A binder to this EthD family reductase from Nitriliruptoria faced a mixed chemical problem. The site combined a helical surface of small residues and long, polar or positively charged side chains with a nearby strand bearing alanine and methionine. Nonpolar surface had to be covered without stranding the charges around it.

Target sequence: MKGRAEPPKNGASVAKLVVLYTKPEDIEGFDEYYRQTHMPLARRIAGARWSLTRITGTPRGGEAPYFLMAQASFDSDEVMQSALMSPEMRETGKDAAQMVQRFGNQATMLLGSDLQ

Starting minibinder, 94 residues: GESLLEEAARLLRRLARRYPREFQSQLRSKIRELLRAVRRLAEGEDPDEEAEAIQDALADILYLLMMGQTGDPDDDERLTASTFYREAEEALSA

Modelled complex:
């Protein structure tokens, strides 16, 4: 067997839901709410594997335009689309909308797929 | 009273028209649900049940507004939940 690279996999790429939050007016309150209330709801979404990243700045320094990036990974676009229609996603999304209204920031939801 | 609810309904329906067409009927339906619950609460119906219905309808509206974002920051600032929330609060306070 020659040591050739395997051909690209046919079928589904990992799908991503990316939520970008701008900086809230009350950082401590937002972080507490996010950890204690919001993420427990998000973890109920079937098939979602969450990664949370605090945005700390830019290479030039200074304040970045975002504060927090939340990423959910799904095994395929089909799995992600099913999750987006689920009651758990609806509950989590409604909580996110109320949360950013309460803490004076914004959330932007983006869909994507991993490149390979 | 009742005239305040009618004014709020008109303002909320005007705001909904600023959103993409595919979301307008869903937004209008949820705004109607919100206003019905507010009216029932004002008329002395079950206060806990109607307060819960109001909160649920508001949450649905806010989520629909977020889902209707285009990913273009300039457009999405016009369509933010904050804008809707301020318009709704102003209408309900009048």
């Amino acid at each position: 067997m020659k040591g050739r690279a395997e051909p690209p996999k046919n079928g589904a790429s990992v799908a991503k839901l990316v939520v970008l939050y701008t900086k809230p007016e009350d950082i401590e309150g937002f972080d507490e709410y996010y950890r204690q209330t919001h993420m427990p709801l998000a973890r109920r979404i079937a098939g979602a594997r969450w990664s949370l990243t605090r945005i700390t700045g830019t290479p030039r320094g200074g304040e970045a335009p975002y504060f927090l990036m939340a990423q959910a990974s799904f095994d395929s676009d089909e799995v992600m689309q099913s999750a987006l229609m689920s009651p758990e996603m609806r509950e989590t999304g409604k909580d996110a909308a109320q949360m950013v209204q309460r803490f004076g920031n914004q959330a932007t939801m983006l869909l994507g797929s991993d490149l390979q | 009273g009742e005239s305040l609810l009618e004014e709020a309904a008109r303002l909320l329906r005007r705001l909904a028209r600023r959103y993409p067409r595919e979301f307008q009927s869903q937004l209008r339906s949820k705004i109607r649900e919100l206003l019905r619950a507010v009216r029932r609460l004002a008329e002395g119906e079950d206060p806990d049940e109607e307060a819960e219905a109001i909160q649920d309808a508001l949450a649905d509206i806010l989520y629909l507004l977020m889902m209707g974002q285009t990913g273009d920051p300039d457009d999405d600032e016009r369509l933010t939940a904050s804008t809707f929330y301020r318009e709704a609060e102003e209408a309900l306070s009048a």

All structures were computed, and changes in binding were judged from those predictions rather than measured at the bench.

At the start, the binder's third helix supplied most of the interface. Its D56 formed a salt bridge with target K94, and its D60 with target R90 and K94. Binder Y63 lay against target G93, K94 and M109, and binder M66 against target A107.

## Variant 1: L62I

In this binder, L62I reduced predicted binding. Binder L62, in helix 3, had only grazed target A97, and with isoleucine the complex could not be modelled reliably. Isoleucine branches next to the backbone and suits helices less well, which may have mattered, though so light a contact did not explain the loss.

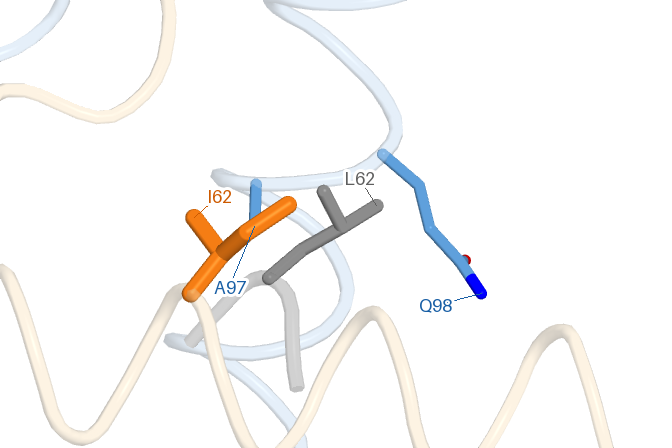
Binder L62I near target A97 and Q98, with the old side chain in gray, the new one in orange and target residues in blue. The close-ups each come from a single predicted structure, whose polar contacts are dashed; the discussion ignores those that don't recur across predictions.

## Variant 2: A81Y

On a first pass, A81Y seemed to hurt predicted binding. Binder A81, in helix 4, had made no consistent contact with the target, and the variant had no dependable placement. The large ring may have crowded its surroundings.

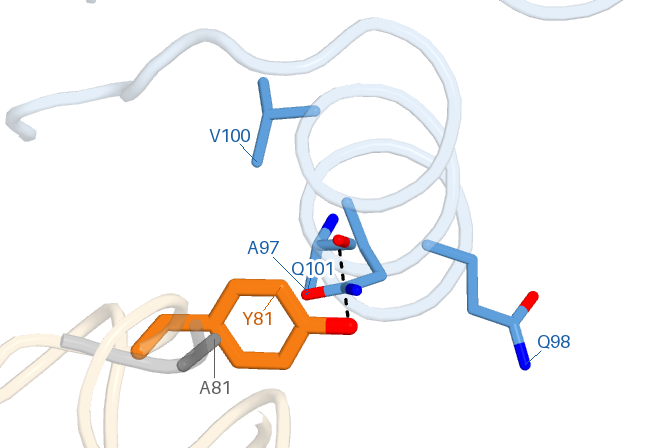
Binder A81Y with target A97, Q98, V100 and Q101.

## Variant 3: A59H, Q69V and T80L

After A59H, Q69V and T80L, the binder was predicted to hold the target more loosely than the current lead, still the starting design. Binder A59 had rested against target K94 and Q98 from helix 3. Loop residue Q69 had brushed target A107, T108 and M109, and T80 in helix 4 had brushed target Q106. No trustworthy complex emerged, and the mutations' effects could not be separated.

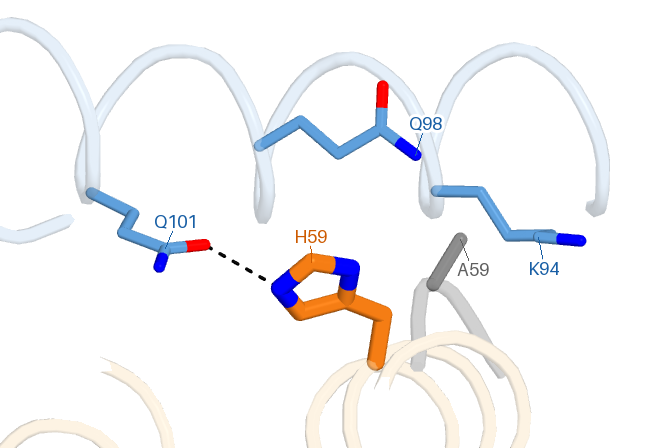
Binder A59H with target K94, Q98 and Q101.

## Variant 4: A59L

With A59L alone, binding was expected to stay about the same. Leucine lay against target K94 and Q98 just as alanine had. The extra nonpolar bulk found no new partner, and the mutation was not kept.

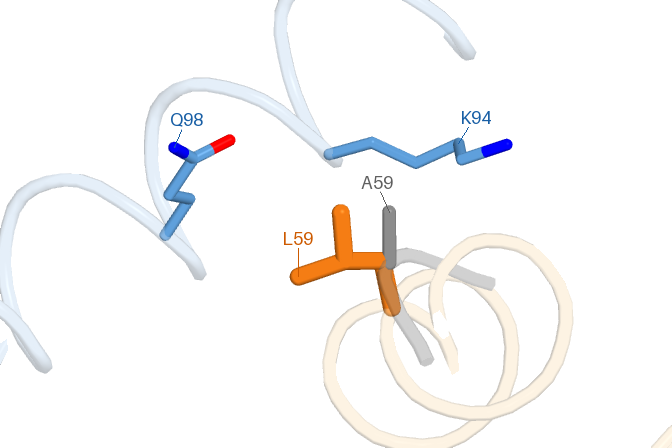
Binder A59L beside target K94 and Q98.

## Variant 5: Q69I

For Q69I, computed binding went down. The binder's loop glutamine had lightly touched target A107, T108 and M109, while the isoleucine variant could not be placed with confidence. A flexible, polar side chain may have suited this strand better than a branched, nonpolar one.

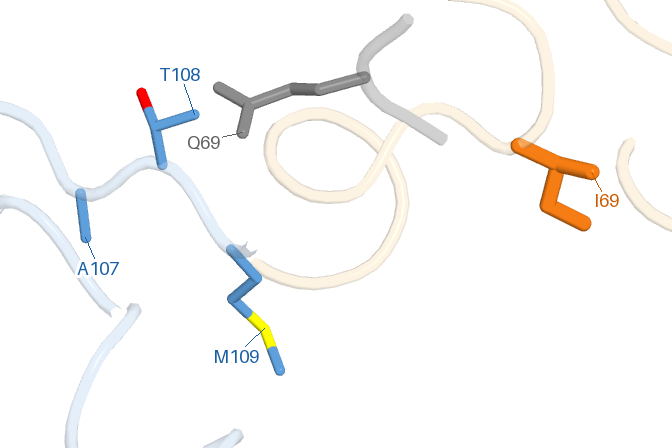
Binder Q69I, laid onto the earlier design's pose, with target A107, T108 and M109.

## Variant 6: K30H

The affinity check on K30H showed a predicted rise. Binder K30, in helix 2, had put a positive charge close to target R90. Histidine, mostly uncharged at neutral pH, made no lasting contact with the target, so the gain probably came from relieving repulsion. This variant became the current lead.

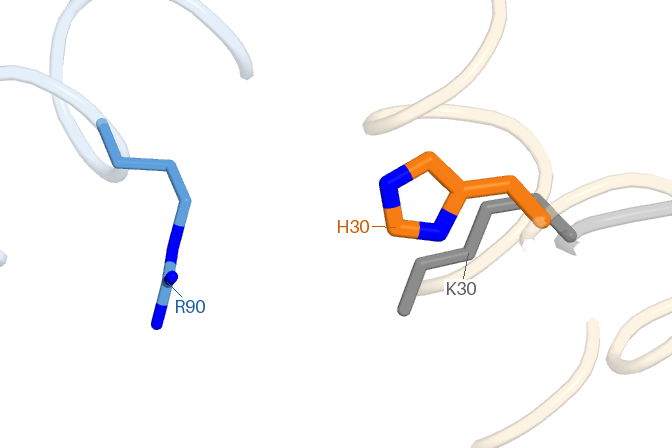
Binder K30H and target R90.

## Variant 7: R78A

In this binder, R78A did not appreciably alter predicted binding. The arginine in helix 4 had just reached target Q106, and alanine lost that touch. The contact apparently contributed little, and the lead retained R78.

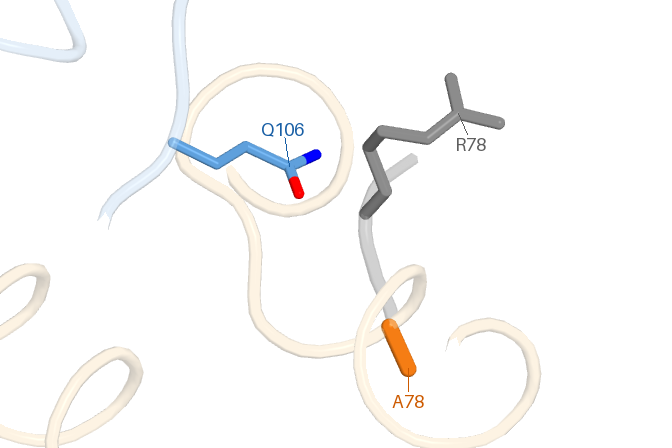
Binder R78A and target Q106.

## Variant 8: A59L, D72N and Y85S

Taken together, A59L, D72N and Y85S seemed to hurt predicted binding, and left the pose uncertain. Beforehand, binder A59 had packed against target K94 and Q98, loop residue D72 had grazed target Q106, and Y85 in helix 4 had leaned on target Q101. A59L had been neutral alone, which pointed toward the other mutations or the combination. Losing the tyrosine ring was a plausible cost, but was not tested separately.

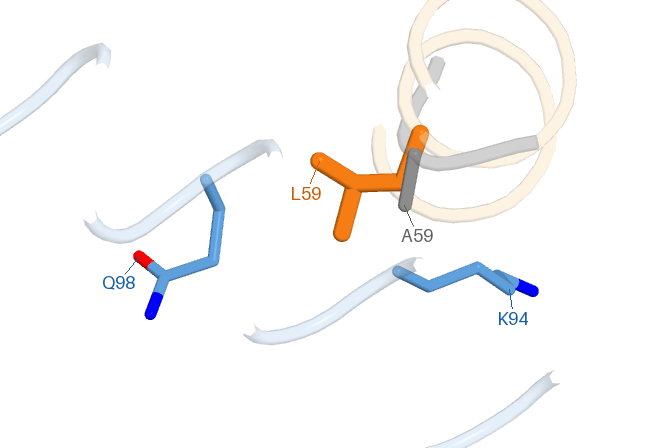
Binder A59L with target K94 and Q98.

## Variant 9: M67R

After M67R, the modelled binder held the target more tightly than the current lead. Methionine in helix 3 had skimmed target M109, and arginine skimmed both M109 and L84. Arginine can lay its carbon chain along a nonpolar patch while keeping its charge in water, but these faint contacts did not clearly account for the gain. M67R joined K30H in the lead.

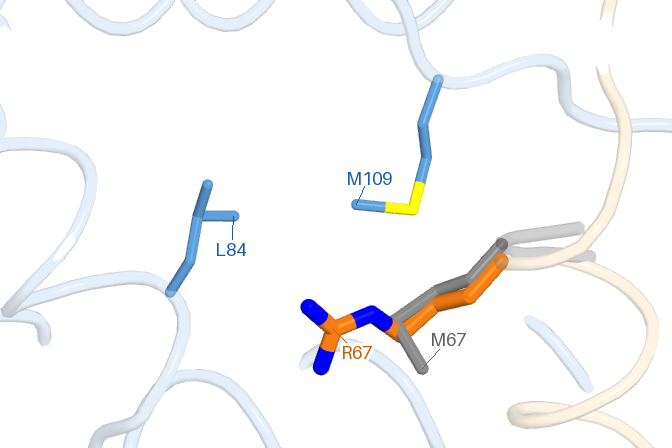
Binder M67R with target L84 and M109.

## Variant 10: L4A, A59G and D72P

When L4A, A59G and D72P were introduced, predicted binding improved greatly. Binder positions 4, in helix 1, and 72, in the loop, had no persistent target contact before or after. Glycine at 59 only brushed target K94 and Q98, where alanine had packed. Meanwhile, the unchanged binder L62 now packed against target A97, Q98 and Q101.

Removing a methyl group may have let helix 3 settle more snugly, and proline may have stiffened the loop, but this variant could not apportion the credit. All three mutations were carried forward.

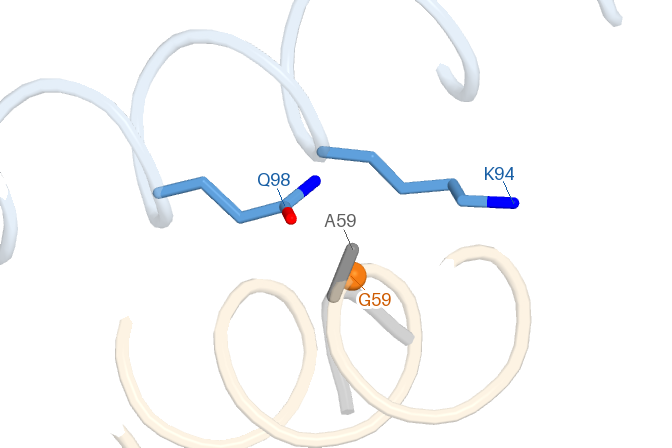
Binder A59G beside target K94 and Q98.

## Variant 11: S82A

For S82A, computed binding stayed put. Serine in helix 4 had been in marginal contact with target Q101, and the alanine variant showed a backbone hydrogen bond to that residue. An exposed hydrogen bond competes with water, which may be why it brought no clear benefit. The lead kept S82.

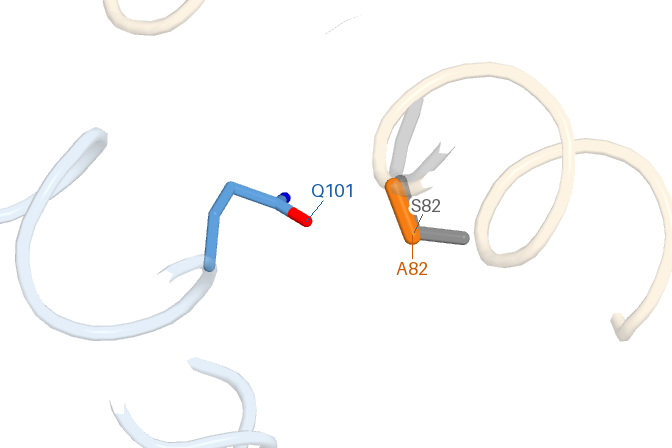
Binder S82A and target Q101.

## Variant 12: R78A

Checked on the newer lead, R78A again left predicted affinity flat. Binder R78 now packed against target Q106, whereas alanine hardly reached it. Even this fuller contact appeared dispensable, and the lead was unchanged.

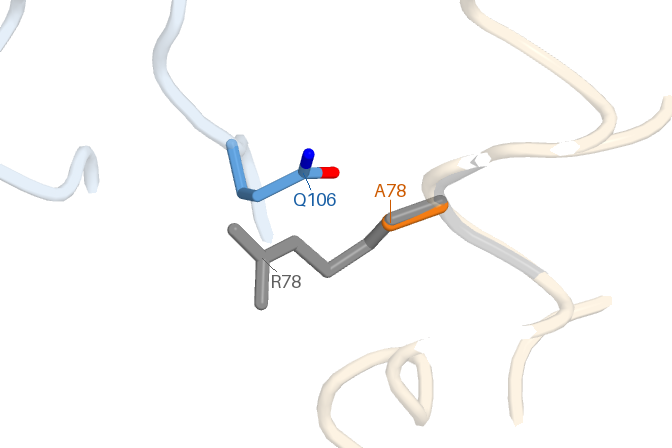
Binder R78A next to target Q106.

## Variant 13: G59A

In this binder, G59A reduced predicted binding. Alanine restored packing against target K94 and Q98, which glycine had only brushed. However, binder D56 lost its salt bridge with K94, and binder M66 left target A107 and gained contact with G93.

This reversal isolated position 59 and supported a share of the earlier gain for glycine, which was retained. Even a methyl group seemed enough to shift the helix. That could also explain why alanine and leucine had performed alike: neither allowed the fit available to glycine.

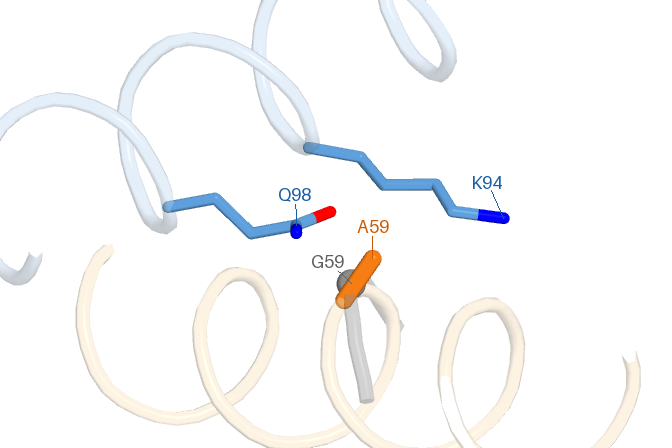
Binder G59A with target K94 and Q98.

## Variant 14: L62Y

On assessment, L62Y appeared to hurt predicted binding badly. Leucine had fitted against target A97, Q98 and Q101, while tyrosine lay against A97 and V100. Binder Q55 gained a backbone hydrogen bond to target Q98, but packing was lost between binder Y63 and target K94, binder M66 and target A97, and binder P73 and target Q106. The ring probably fitted the leucine's space poorly and displaced its neighbours.

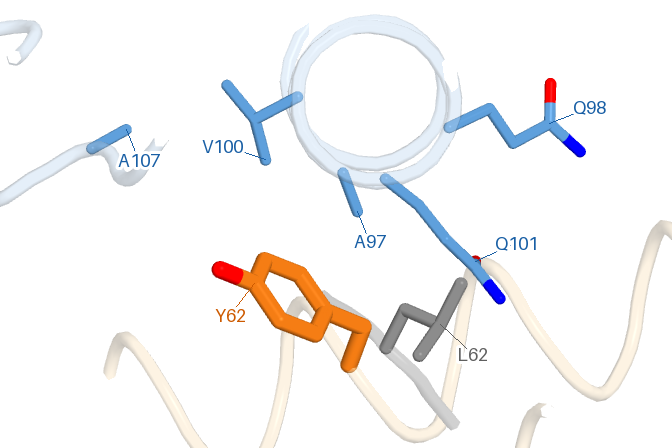
Binder L62Y with target A97, Q98, V100, Q101 and A107.

## Variant 15: L62M, A81G and Y85F

After L62M, A81G and Y85F, the binder was predicted to hold on far more loosely than the current lead. Methionine at 62 kept target A97 and Q101 but lost Q98. Glycine at 81 gave up a slight touch on target Q101. Phenylalanine at 85 lay against target Q98 and Q101, where tyrosine had covered Q101 and R102. Altered packing, a missing hydroxyl and a more flexible helix 4 could each have contributed.

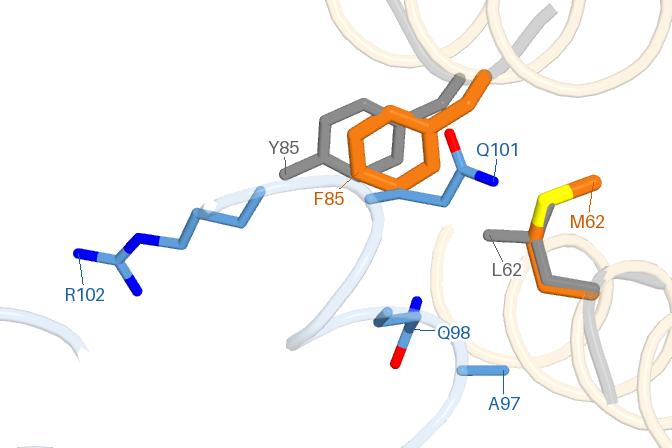
Binder L62M and Y85F with target A97, Q98, Q101 and R102.

## Variant 16: G59W

With G59W, binding was expected to weaken sharply. Glycine had sat lightly against target K94 and Q98, and tryptophan yielded no credible complex. The largest side chain most likely had no room where the helices met.

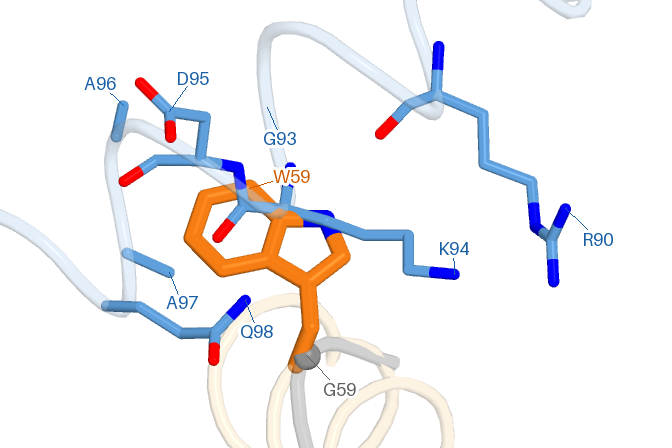
Binder G59W, laid onto the earlier design's pose, with target R90, G93, K94, D95, A96, A97 and Q98.

## What the predictions favored

The best design was variant 10, carrying L4A, K30H, A59G, M67R and D72P. Its interface was modelled with confidence, and its predicted binding was far better than that of the starting design.

Final sequence: GESALEEAARLLRRLARRYPREFQSQLRSHIRELLRAVRRLAEGEDPDEEAEAIQDALGDILYLLMRGQTGPPDDDERLTASTFYREAEEALSA

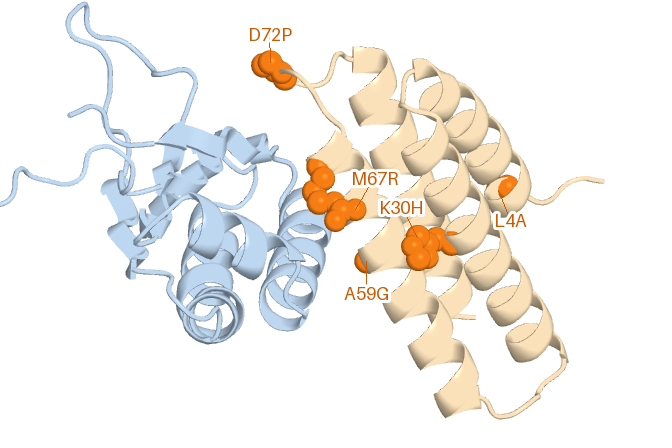
The whole final complex, with the target in pale blue, the binder in pale orange and side chains that differ from the start as orange spheres.

The predictions favored a closely fitting helix 3 with both acidic and nonpolar side chains. Binder D56 paired with target K94, and D60 with R90 and K94. Binder Y63 covered target R90, G93, K94 and M109, and binder M66 covered A97, A107 and M109. These positions were never mutated, so their importance was inferred from contacts alone.

Direct comparisons favored glycine at binder position 59, leucine at 62 against target A97, Q98 and Q101, arginine over methionine at 67, and histidine over lysine at 30. At the edge, binder Y85 packed against target Q101 and R102, while binder P73 and the replaceable R78 met target Q106.

The predictions argued against a lysine at binder position 30 near target R90, added bulk at 59, and isoleucine or tyrosine at 62. On the starting design, they also disfavored isoleucine at 69 and tyrosine at 81.